Scientist: The starting design is a nanobody against a Cache domain protein from Leptospira.

Target: MDLQLYVVDERGIVIYDSEGIRKGLDYSKKNDVYLTLQGKYGARSSPLTISESDKGLFIAAPIRKNGKIIGAVTVIKPKKV

Nanobody: EVQLVESGGGLVQPGGSLRLSCAASGYSISNFLVGWYRQAPGKGREFVAAINPYGITRYADSVKGRFTISRDNSKNTVYLQMNSLRAEDTAVYYCAADDPSSPDSYYWGQGTQVTVSS

This is the structural model for those sequences.
């Protein structure tokens, strides 16, 4: 099971995606991104399958330059497996 | 709320082709990231292919060169063209959609069976 991640800039636009598919998408309203860019703990739980027990946990951390948040990185972890 | 319905599965001989459809209703998926996943007997669900709103695609290594994902926004539908099918492609195929503008929504279909057997 590969660990997946994406990186957003300060606007919440995906600038890197380990899957190569999310790049360029506006993720500024996703809870992991939205909260992290505000300096809060940003995470979300979203289904990976039709079963609620197969949700993935999306956990973000801020990227800082000179104390300012300039983006965020989100790691995607399956809750089961 | 978006509903996704897969169709086009069936029984096919090795080397054959099938075209799966993932039709969406209730809301336009033209701005969604859409993917196909499959689950074979005794295995976990695995990624097959995905297409983003700009037409950029990604494929699992096991299907590259044989499968093609595409979208037709006028029909609110995403397709998976499966060529050169093999027994190991036998699985239930699911489509899934991510709405970038939704905080944590993600939608799944109920699946369509593909069986590759001589």
């Amino acid at each position: 099971m590969d660990l997946q991640l994406y990186v957003v800039d300060e606007r919440g636009i995906v600038i890197y995606d380990s899957e190569g598919i999310r790049k360029g998408l506006d993720y500024s309203k996703k809870n992991d991104v939205y909260l992290t860019l505000q300096g809060k703990y940003g995470a979300r739980s979203s289904p990976l399958t039709i079963s609620e027990s197969d949700k993935g946990l999306f956990i973000a951390a801020p990227i800082r330059k000179n104390g300012k948040i300039i983006g965020a990185v989100t790691v995607i972890k399956p809750k089961k497996v | 709320e978006v509903q996704l319905v897969e169709s086009g599965g069936g029984l096919v001989q090795p080397g054959g082709s099938l075209r799966l459809s993932c039709a969406a209703s209730g809301y336009s998926i033209s701005n969604f990231l859409v993917g196909w996943y499959r689950q074979a007997p005794g295995k976990g669900r695995e990624f097959v292919a995905a297409i983003n709103p700009y037409g950029i695609t990604r494929y699992a290594d096991s299907v590259k060169g044989r499968f093609t994902i595409s979208r037709d926004n006028s029909k609110n539908t995403v397709y998976l063209q499966m060529n050169s099918l093999r027994a190991e492609d036998t699985a239930v195929y699911y489509c899934a959609a991510d709405d970038p503008s939704s905080p944590d929504s993600y939608y799944w279909g109920q699946g369509t069976q593909v069986t590759v057997s001589s």

How does it sit?

Colleague: The structures are models, so every binding effect is a prediction too. Numbering runs sequentially along each chain. The binder's Leu33 in CDR1 and Asn52, Pro53, Tyr54 and Arg58 in CDR2 cover a target loop from Glu19 to Leu25. CDR3 reaches the target's Tyr27, Lys30 and Pro47.

Scientist: The first step is Ile51 to Leu in CDR2, where isoleucine grazes the target's Ile21. Does affinity improve?

Colleague: No, predicted affinity is about equal, so the start remains the baseline. Leucine, the same size, makes the same glancing contact.

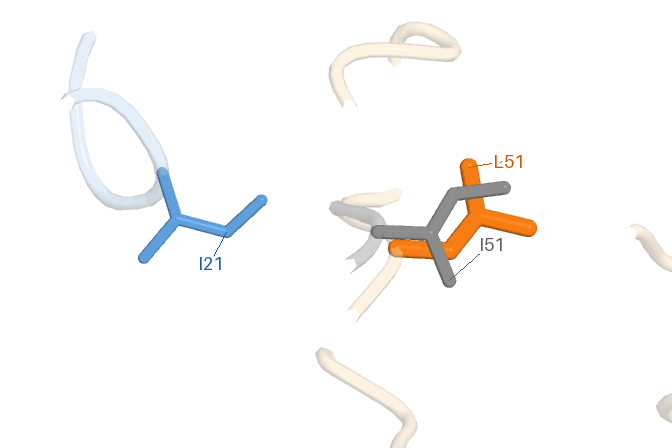
Ile51 to Leu near the target's Ile21, with the old side chain gray, the new one orange and target residues blue. Dashes in these pictures mark polar contacts in a single prediction; the description keeps to bonds found in a majority of the models.

Scientist: Arg58 packs against the target's Glu19 and hydrogen-bonds to its backbone. Should I prioritize Arg58 to Leu?

Colleague: Yes, predicted binding rises, and this becomes the baseline. Leucine gives up the hydrogen bond but keeps Glu19 and adds the target's Ile50. Nonpolar packing seems worth more here.

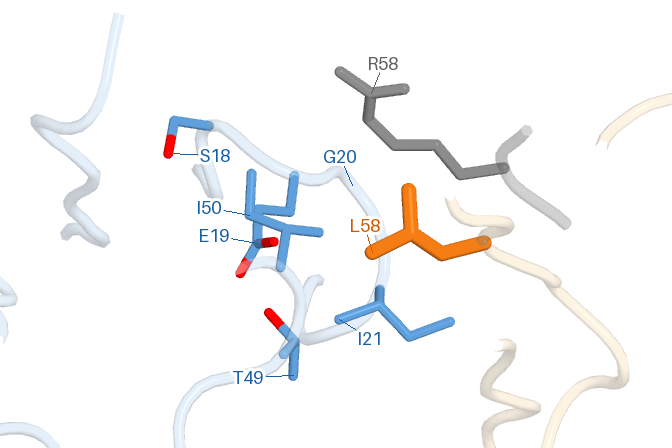
Arg58 to Leu, with the target's Glu19, Ile21 and Ile50.

Scientist: Pro53 in CDR2 rests on the target's Leu25. Would Pro53 to Val disrupt binding?

Colleague: Yes, the model says so. Valine hardly reaches Leu25, and proline's ring may also have held the loop in shape.

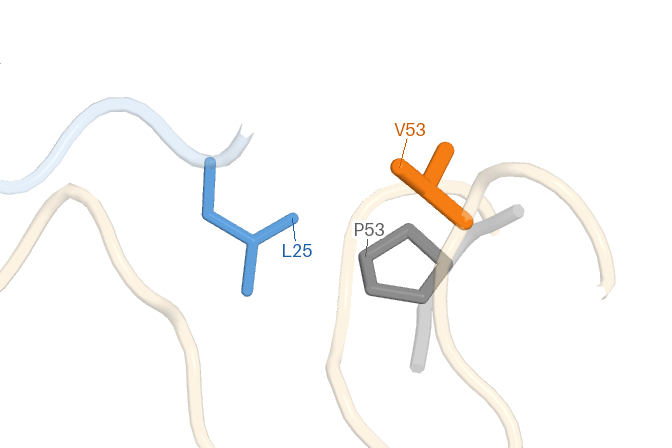
Pro53 to Val beside the target's Leu25.

Scientist: In CDR3, Asp99's backbone hydrogen-bonds to the target's Lys30, and Tyr106 lies against the target's Pro47. Good or bad: Asp99 to Phe with Tyr106 to Lys?

Colleague: Bad, as predicted. Phe99 keeps the backbone bond, while Lys106 trades Pro47 packing for a hydrogen bond to the target's Thr49 backbone. That trade may be costly, but either edit could be responsible.

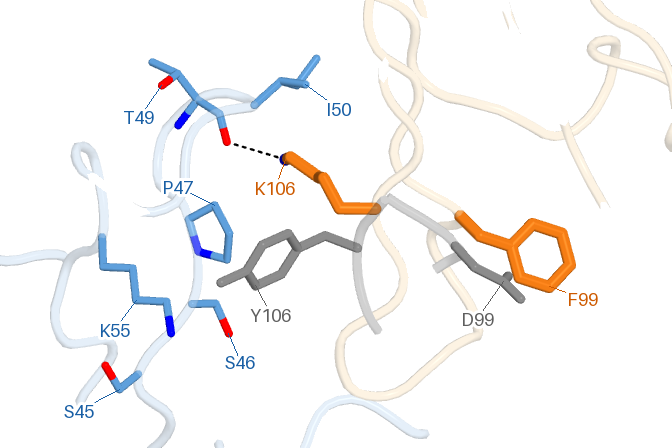
Tyr106 to Lys and Asp99 to Phe, with target residues including Pro47 and Thr49.

Scientist: Ile51 still just brushes the target's Ile21. Does Ile51 to Phe give better affinity?

Colleague: No, computed affinity is poorer. The ring adds no packing. The binder's Asp98 gains a hydrogen bond to the target's Tyr27, but framework Phe47 loses the target's Ile50. Perhaps the bulk shifts how the binder sits.

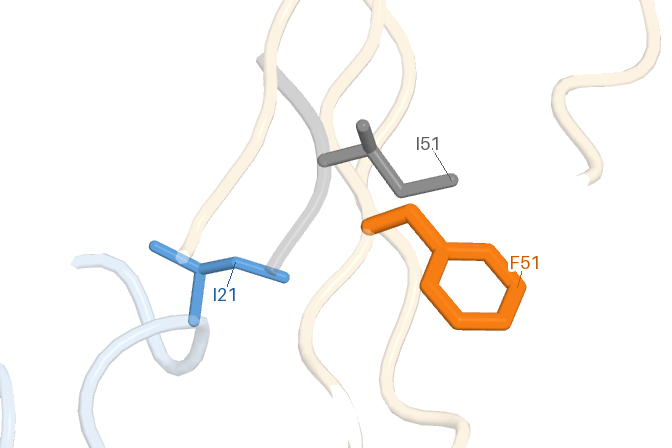
Ile51 to Phe near the target's Ile21.

Scientist: Ile56 in CDR2 skims the target's Gly20 and Ile21. Is Ile56 to Thr worth prioritizing?

Colleague: Not particularly; predicted binding is essentially unchanged, so isoleucine stays. Threonine settles against Ile21, apparently to little benefit.

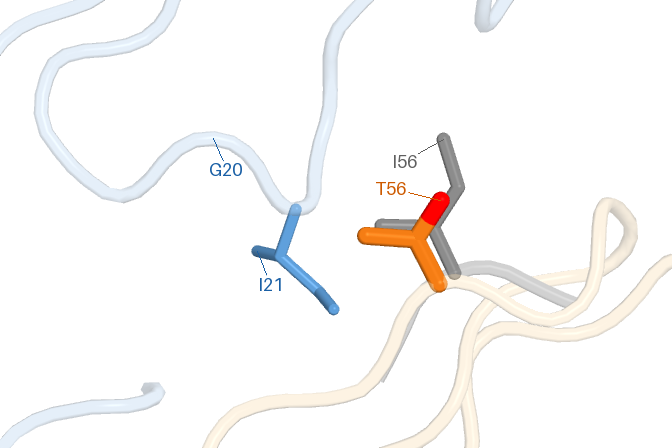
Ile56 to Thr beside the target's Gly20 and Ile21.

Scientist: Ser102 in CDR3 bonds through its backbone to the target's Lys30. Would Ser102 to Phe be disruptive?

Colleague: Yes, modelled binding suffers. The backbone bond survives, so the contacts don't explain the drop.

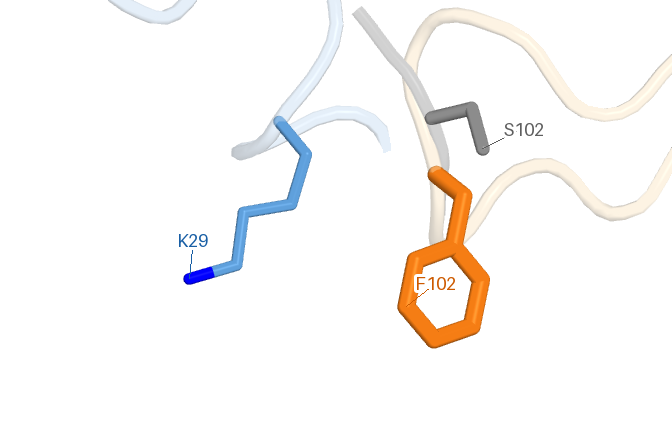
Ser102 to Phe near the target's Lys29.

Scientist: Pro100 in CDR3 leans on the target's Tyr27. Is Pro100 to Phe good or bad?

Colleague: Bad for predicted binding, although phenylalanine packs against both Tyr27 and the target's Leu25. The large ring may fit awkwardly despite touching more.

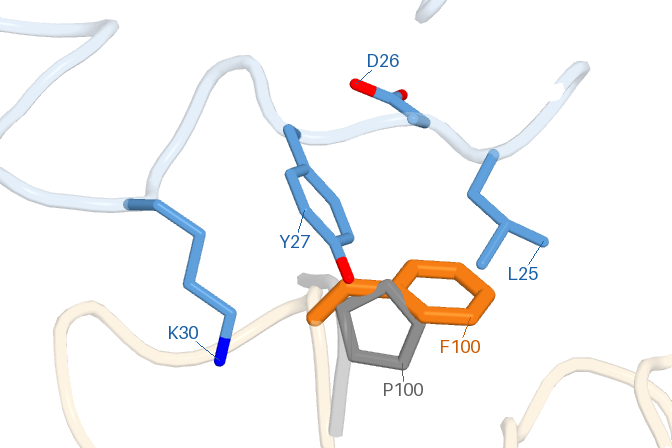
Pro100 to Phe, with the target's Leu25, Asp26, Tyr27 and Lys30.

Scientist: Tyr106 contacts the target's Pro47. Does Tyr106 to Val improve affinity over the baseline?

Colleague: Yes, predicted affinity is better, and the edit is kept. Valine holds Pro47 and adds the target's Leu48, which the binder's Tyr37 and Asp98 now touch too. A compact nonpolar side chain probably lets the surfaces close together.

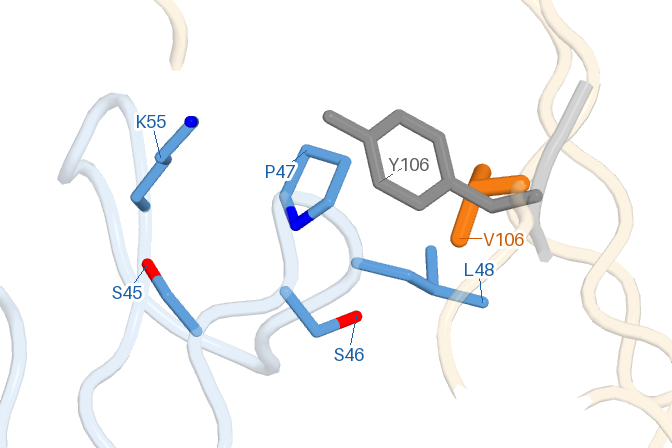
Tyr106 to Val, with target residues including Pro47 and Leu48.

Scientist: Pro103 in CDR3 lightly touches the target's Lys29, Lys30, Asn31 and Arg44. Should Pro103 to Ser be a priority?

Colleague: There's no particular reason; computed binding is about level, and proline stays. Serine grazes the same residues except Arg44, suggesting a peripheral position.

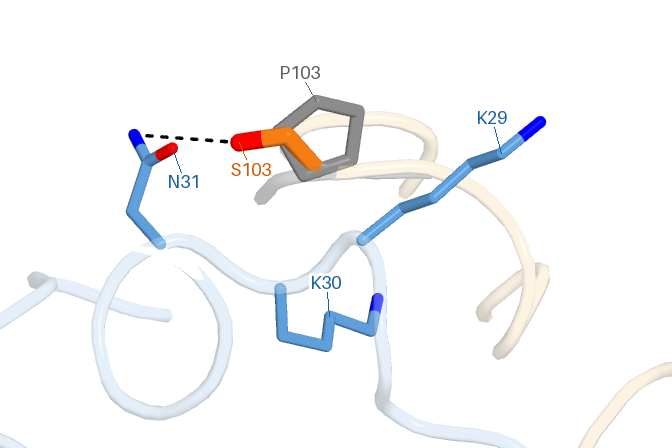
Pro103 to Ser near the target's Lys29, Lys30 and Asn31.

Scientist: Leu33 packs against the target's Ile21, and Ser102 has its backbone bond to Lys30. Would Leu33 to Ile with Ser102 to Gly disrupt binding?

Colleague: Yes, in the prediction. Ile33 contacts the target's Leu25 instead, while Gly102 keeps the bond. The binder's Tyr54 loses a hydrogen bond to the target's Gly24 backbone, and its Trp108 leaves the target's Pro47. Altered branching or a looser loop could each be the cause.

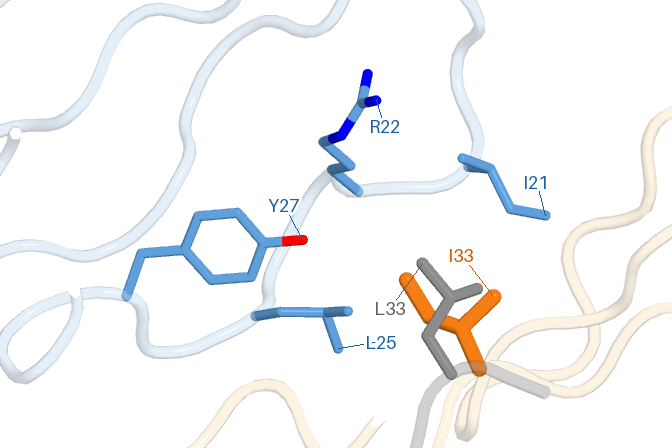
Leu33 to Ile, with the target's Ile21, Arg22, Leu25 and Tyr27.

Scientist: Back to Pro53, against the target's Leu25. Good or bad: Pro53 to Ala?

Colleague: Bad, according to the model. Alanine makes no lasting target contact, which again suggests that proline's fit against Leu25 matters.

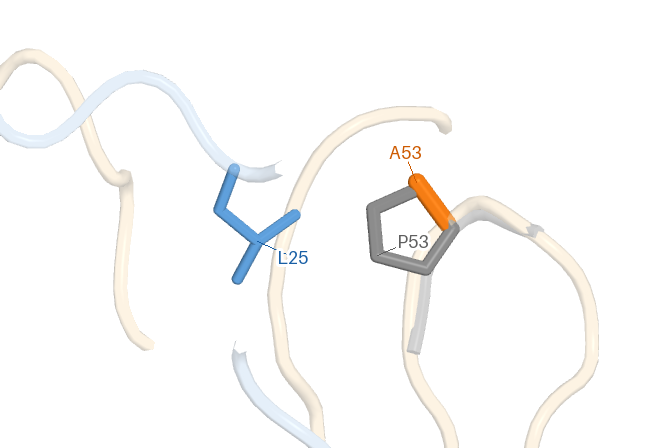
Pro53 to Ala near the target's Leu25.

Scientist: Leu58 lies against the target's Glu19 and Ile50. Does Leu58 to Thr bring better affinity?

Colleague: No, poorer affinity is predicted. Threonine touches the target's Ile21 instead. The binder's Tyr37 gains the target's Thr49, but Asp98 loses Leu48. Threonine is probably too short and polar to replace leucine's packing on Ile50.

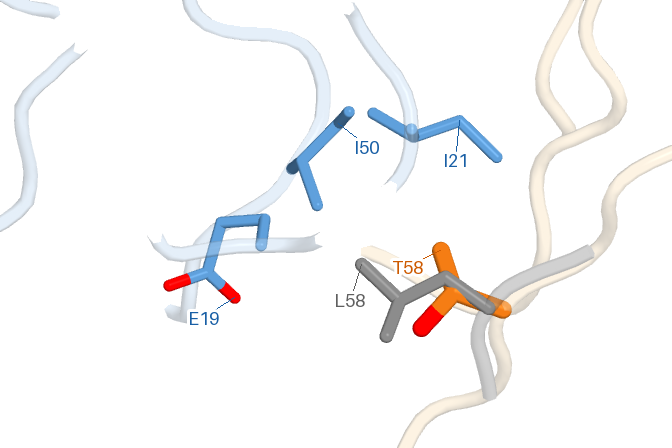
Leu58 to Thr, with the target's Glu19, Ile21 and Ile50.

Scientist: Pro53 and Tyr54 both pack on the target's Leu25, and Tyr54 also touches Gly24 and bonds to its backbone. Should I prioritize Pro53 to Phe with Tyr54 to Phe?

Colleague: No, predicted binding falls. Phe53 only grazes Leu25, and Phe54 keeps its packing but has no hydroxyl for the bond. Losing proline could account for it, though the edits can't be separated.

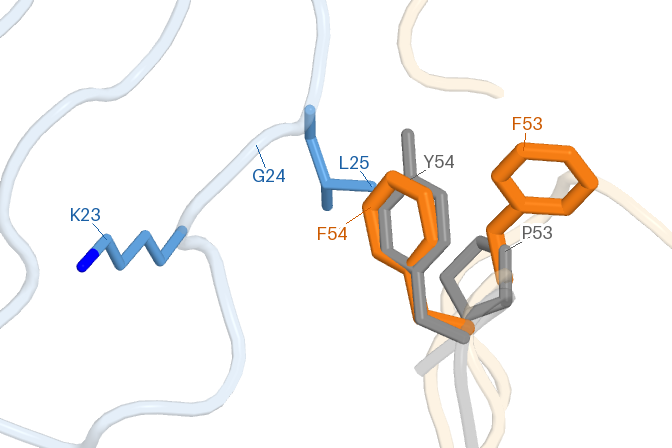
Tyr54 to Phe and Pro53 to Phe, with the target's Lys23, Gly24 and Leu25.

Scientist: Tyr54 holds the target's Gly24 and Leu25, and Ser102 its Lys30. Would Tyr54 to Trp with Ser102 to Thr disrupt binding?

Colleague: No, modelled binding looks undisturbed, and the baseline stands. Trp54 keeps the packing without the Gly24 hydrogen bond, and Thr102 keeps its backbone bond. The Gly24 bond may be dispensable, unless the edits offset each other.

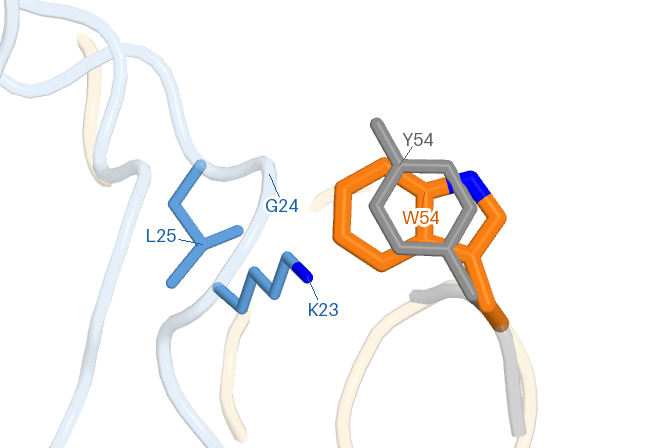
Tyr54 to Trp, with the target's Lys23, Gly24 and Leu25.

Scientist: Asp99's backbone bonds to the target's Lys30, and Pro100 now rests on its Leu25 and Tyr27. Good or bad: Asp99 to Lys with Pro100 to Gln?

Colleague: Good for predicted binding, so both are kept. Lys99 retains the backbone bond. Gln100 packs against the target's Leu25 and Asp26 and hydrogen-bonds to the Asp26 backbone. The binder's Ala50 and Leu58 gain the target's Ile21, and framework Arg45 forms a backbone-to-backbone bond with the target's Asp54. Glutamine's polar reach may help, but neither edit is tested alone.

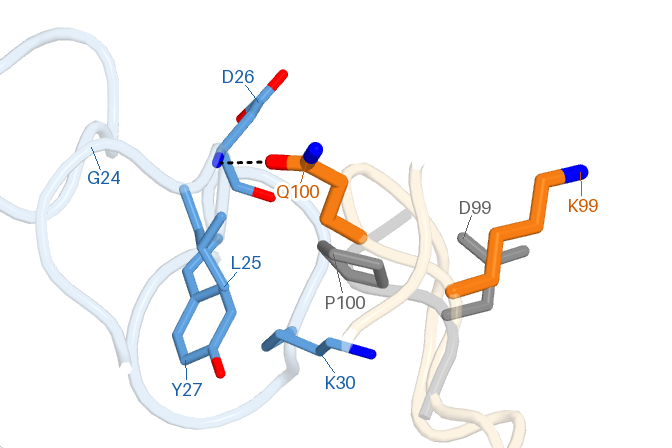
Pro100 to Gln and Asp99 to Lys, with the target's Leu25, Asp26, Tyr27 and Lys30.

Scientist: Which design is best overall?

Colleague: The one combining Arg58 to Leu, Tyr106 to Val, Asp99 to Lys and Pro100 to Gln. It is predicted to bind far better than the start, with a confidently modelled interface.

Final design: EVQLVESGGGLVQPGGSLRLSCAASGYSISNFLVGWYRQAPGKGREFVAAINPYGITLYADSVKGRFTISRDNSKNTVYLQMNSLRAEDTAVYYCAADKQSSPDSVYWGQGTQVTVSS

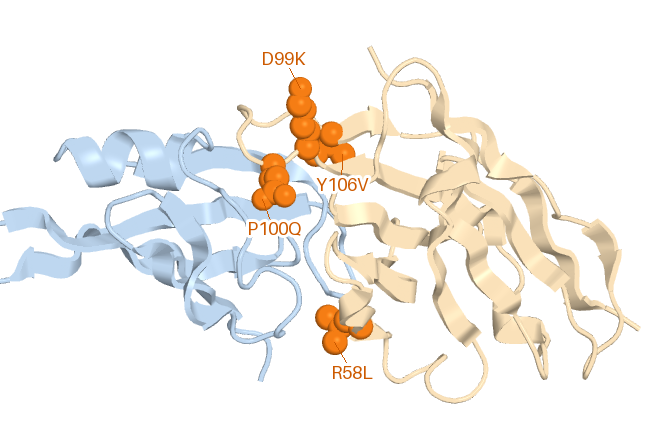
The final complex, with the target pale blue, the binder pale orange and side chains that differ from the start as orange spheres.

Scientist: So what does this target want?

Colleague: The predictions favor well-fitted nonpolar side chains on its hydrophobic patches: binder Leu33 and Leu58 around the target's Ile21, with Leu58 also reaching Ile50; Pro53 and an aromatic residue at 54 against its Leu25; and compact Val106 on its Pro47 and Leu48.

Polar contacts complete the modelled interface. The binder's Asp98, Asp104 and Arg45 form salt bridges with the target's Lys30, Arg44 and Asp54, respectively. Lys99 and Gln100 are favored as a pair, bonding to the target's Lys30 and Asp26. The binder's framework Tyr37, Phe47 and Trp108 line the target stretch from Pro47 to Asp54.

Conservative swaps at binder positions 51 and 103, or threonine at 56, make little predicted difference. The predictions argue against replacing Pro53, putting threonine at 58, or placing phenylalanine at 51, 100 or 102.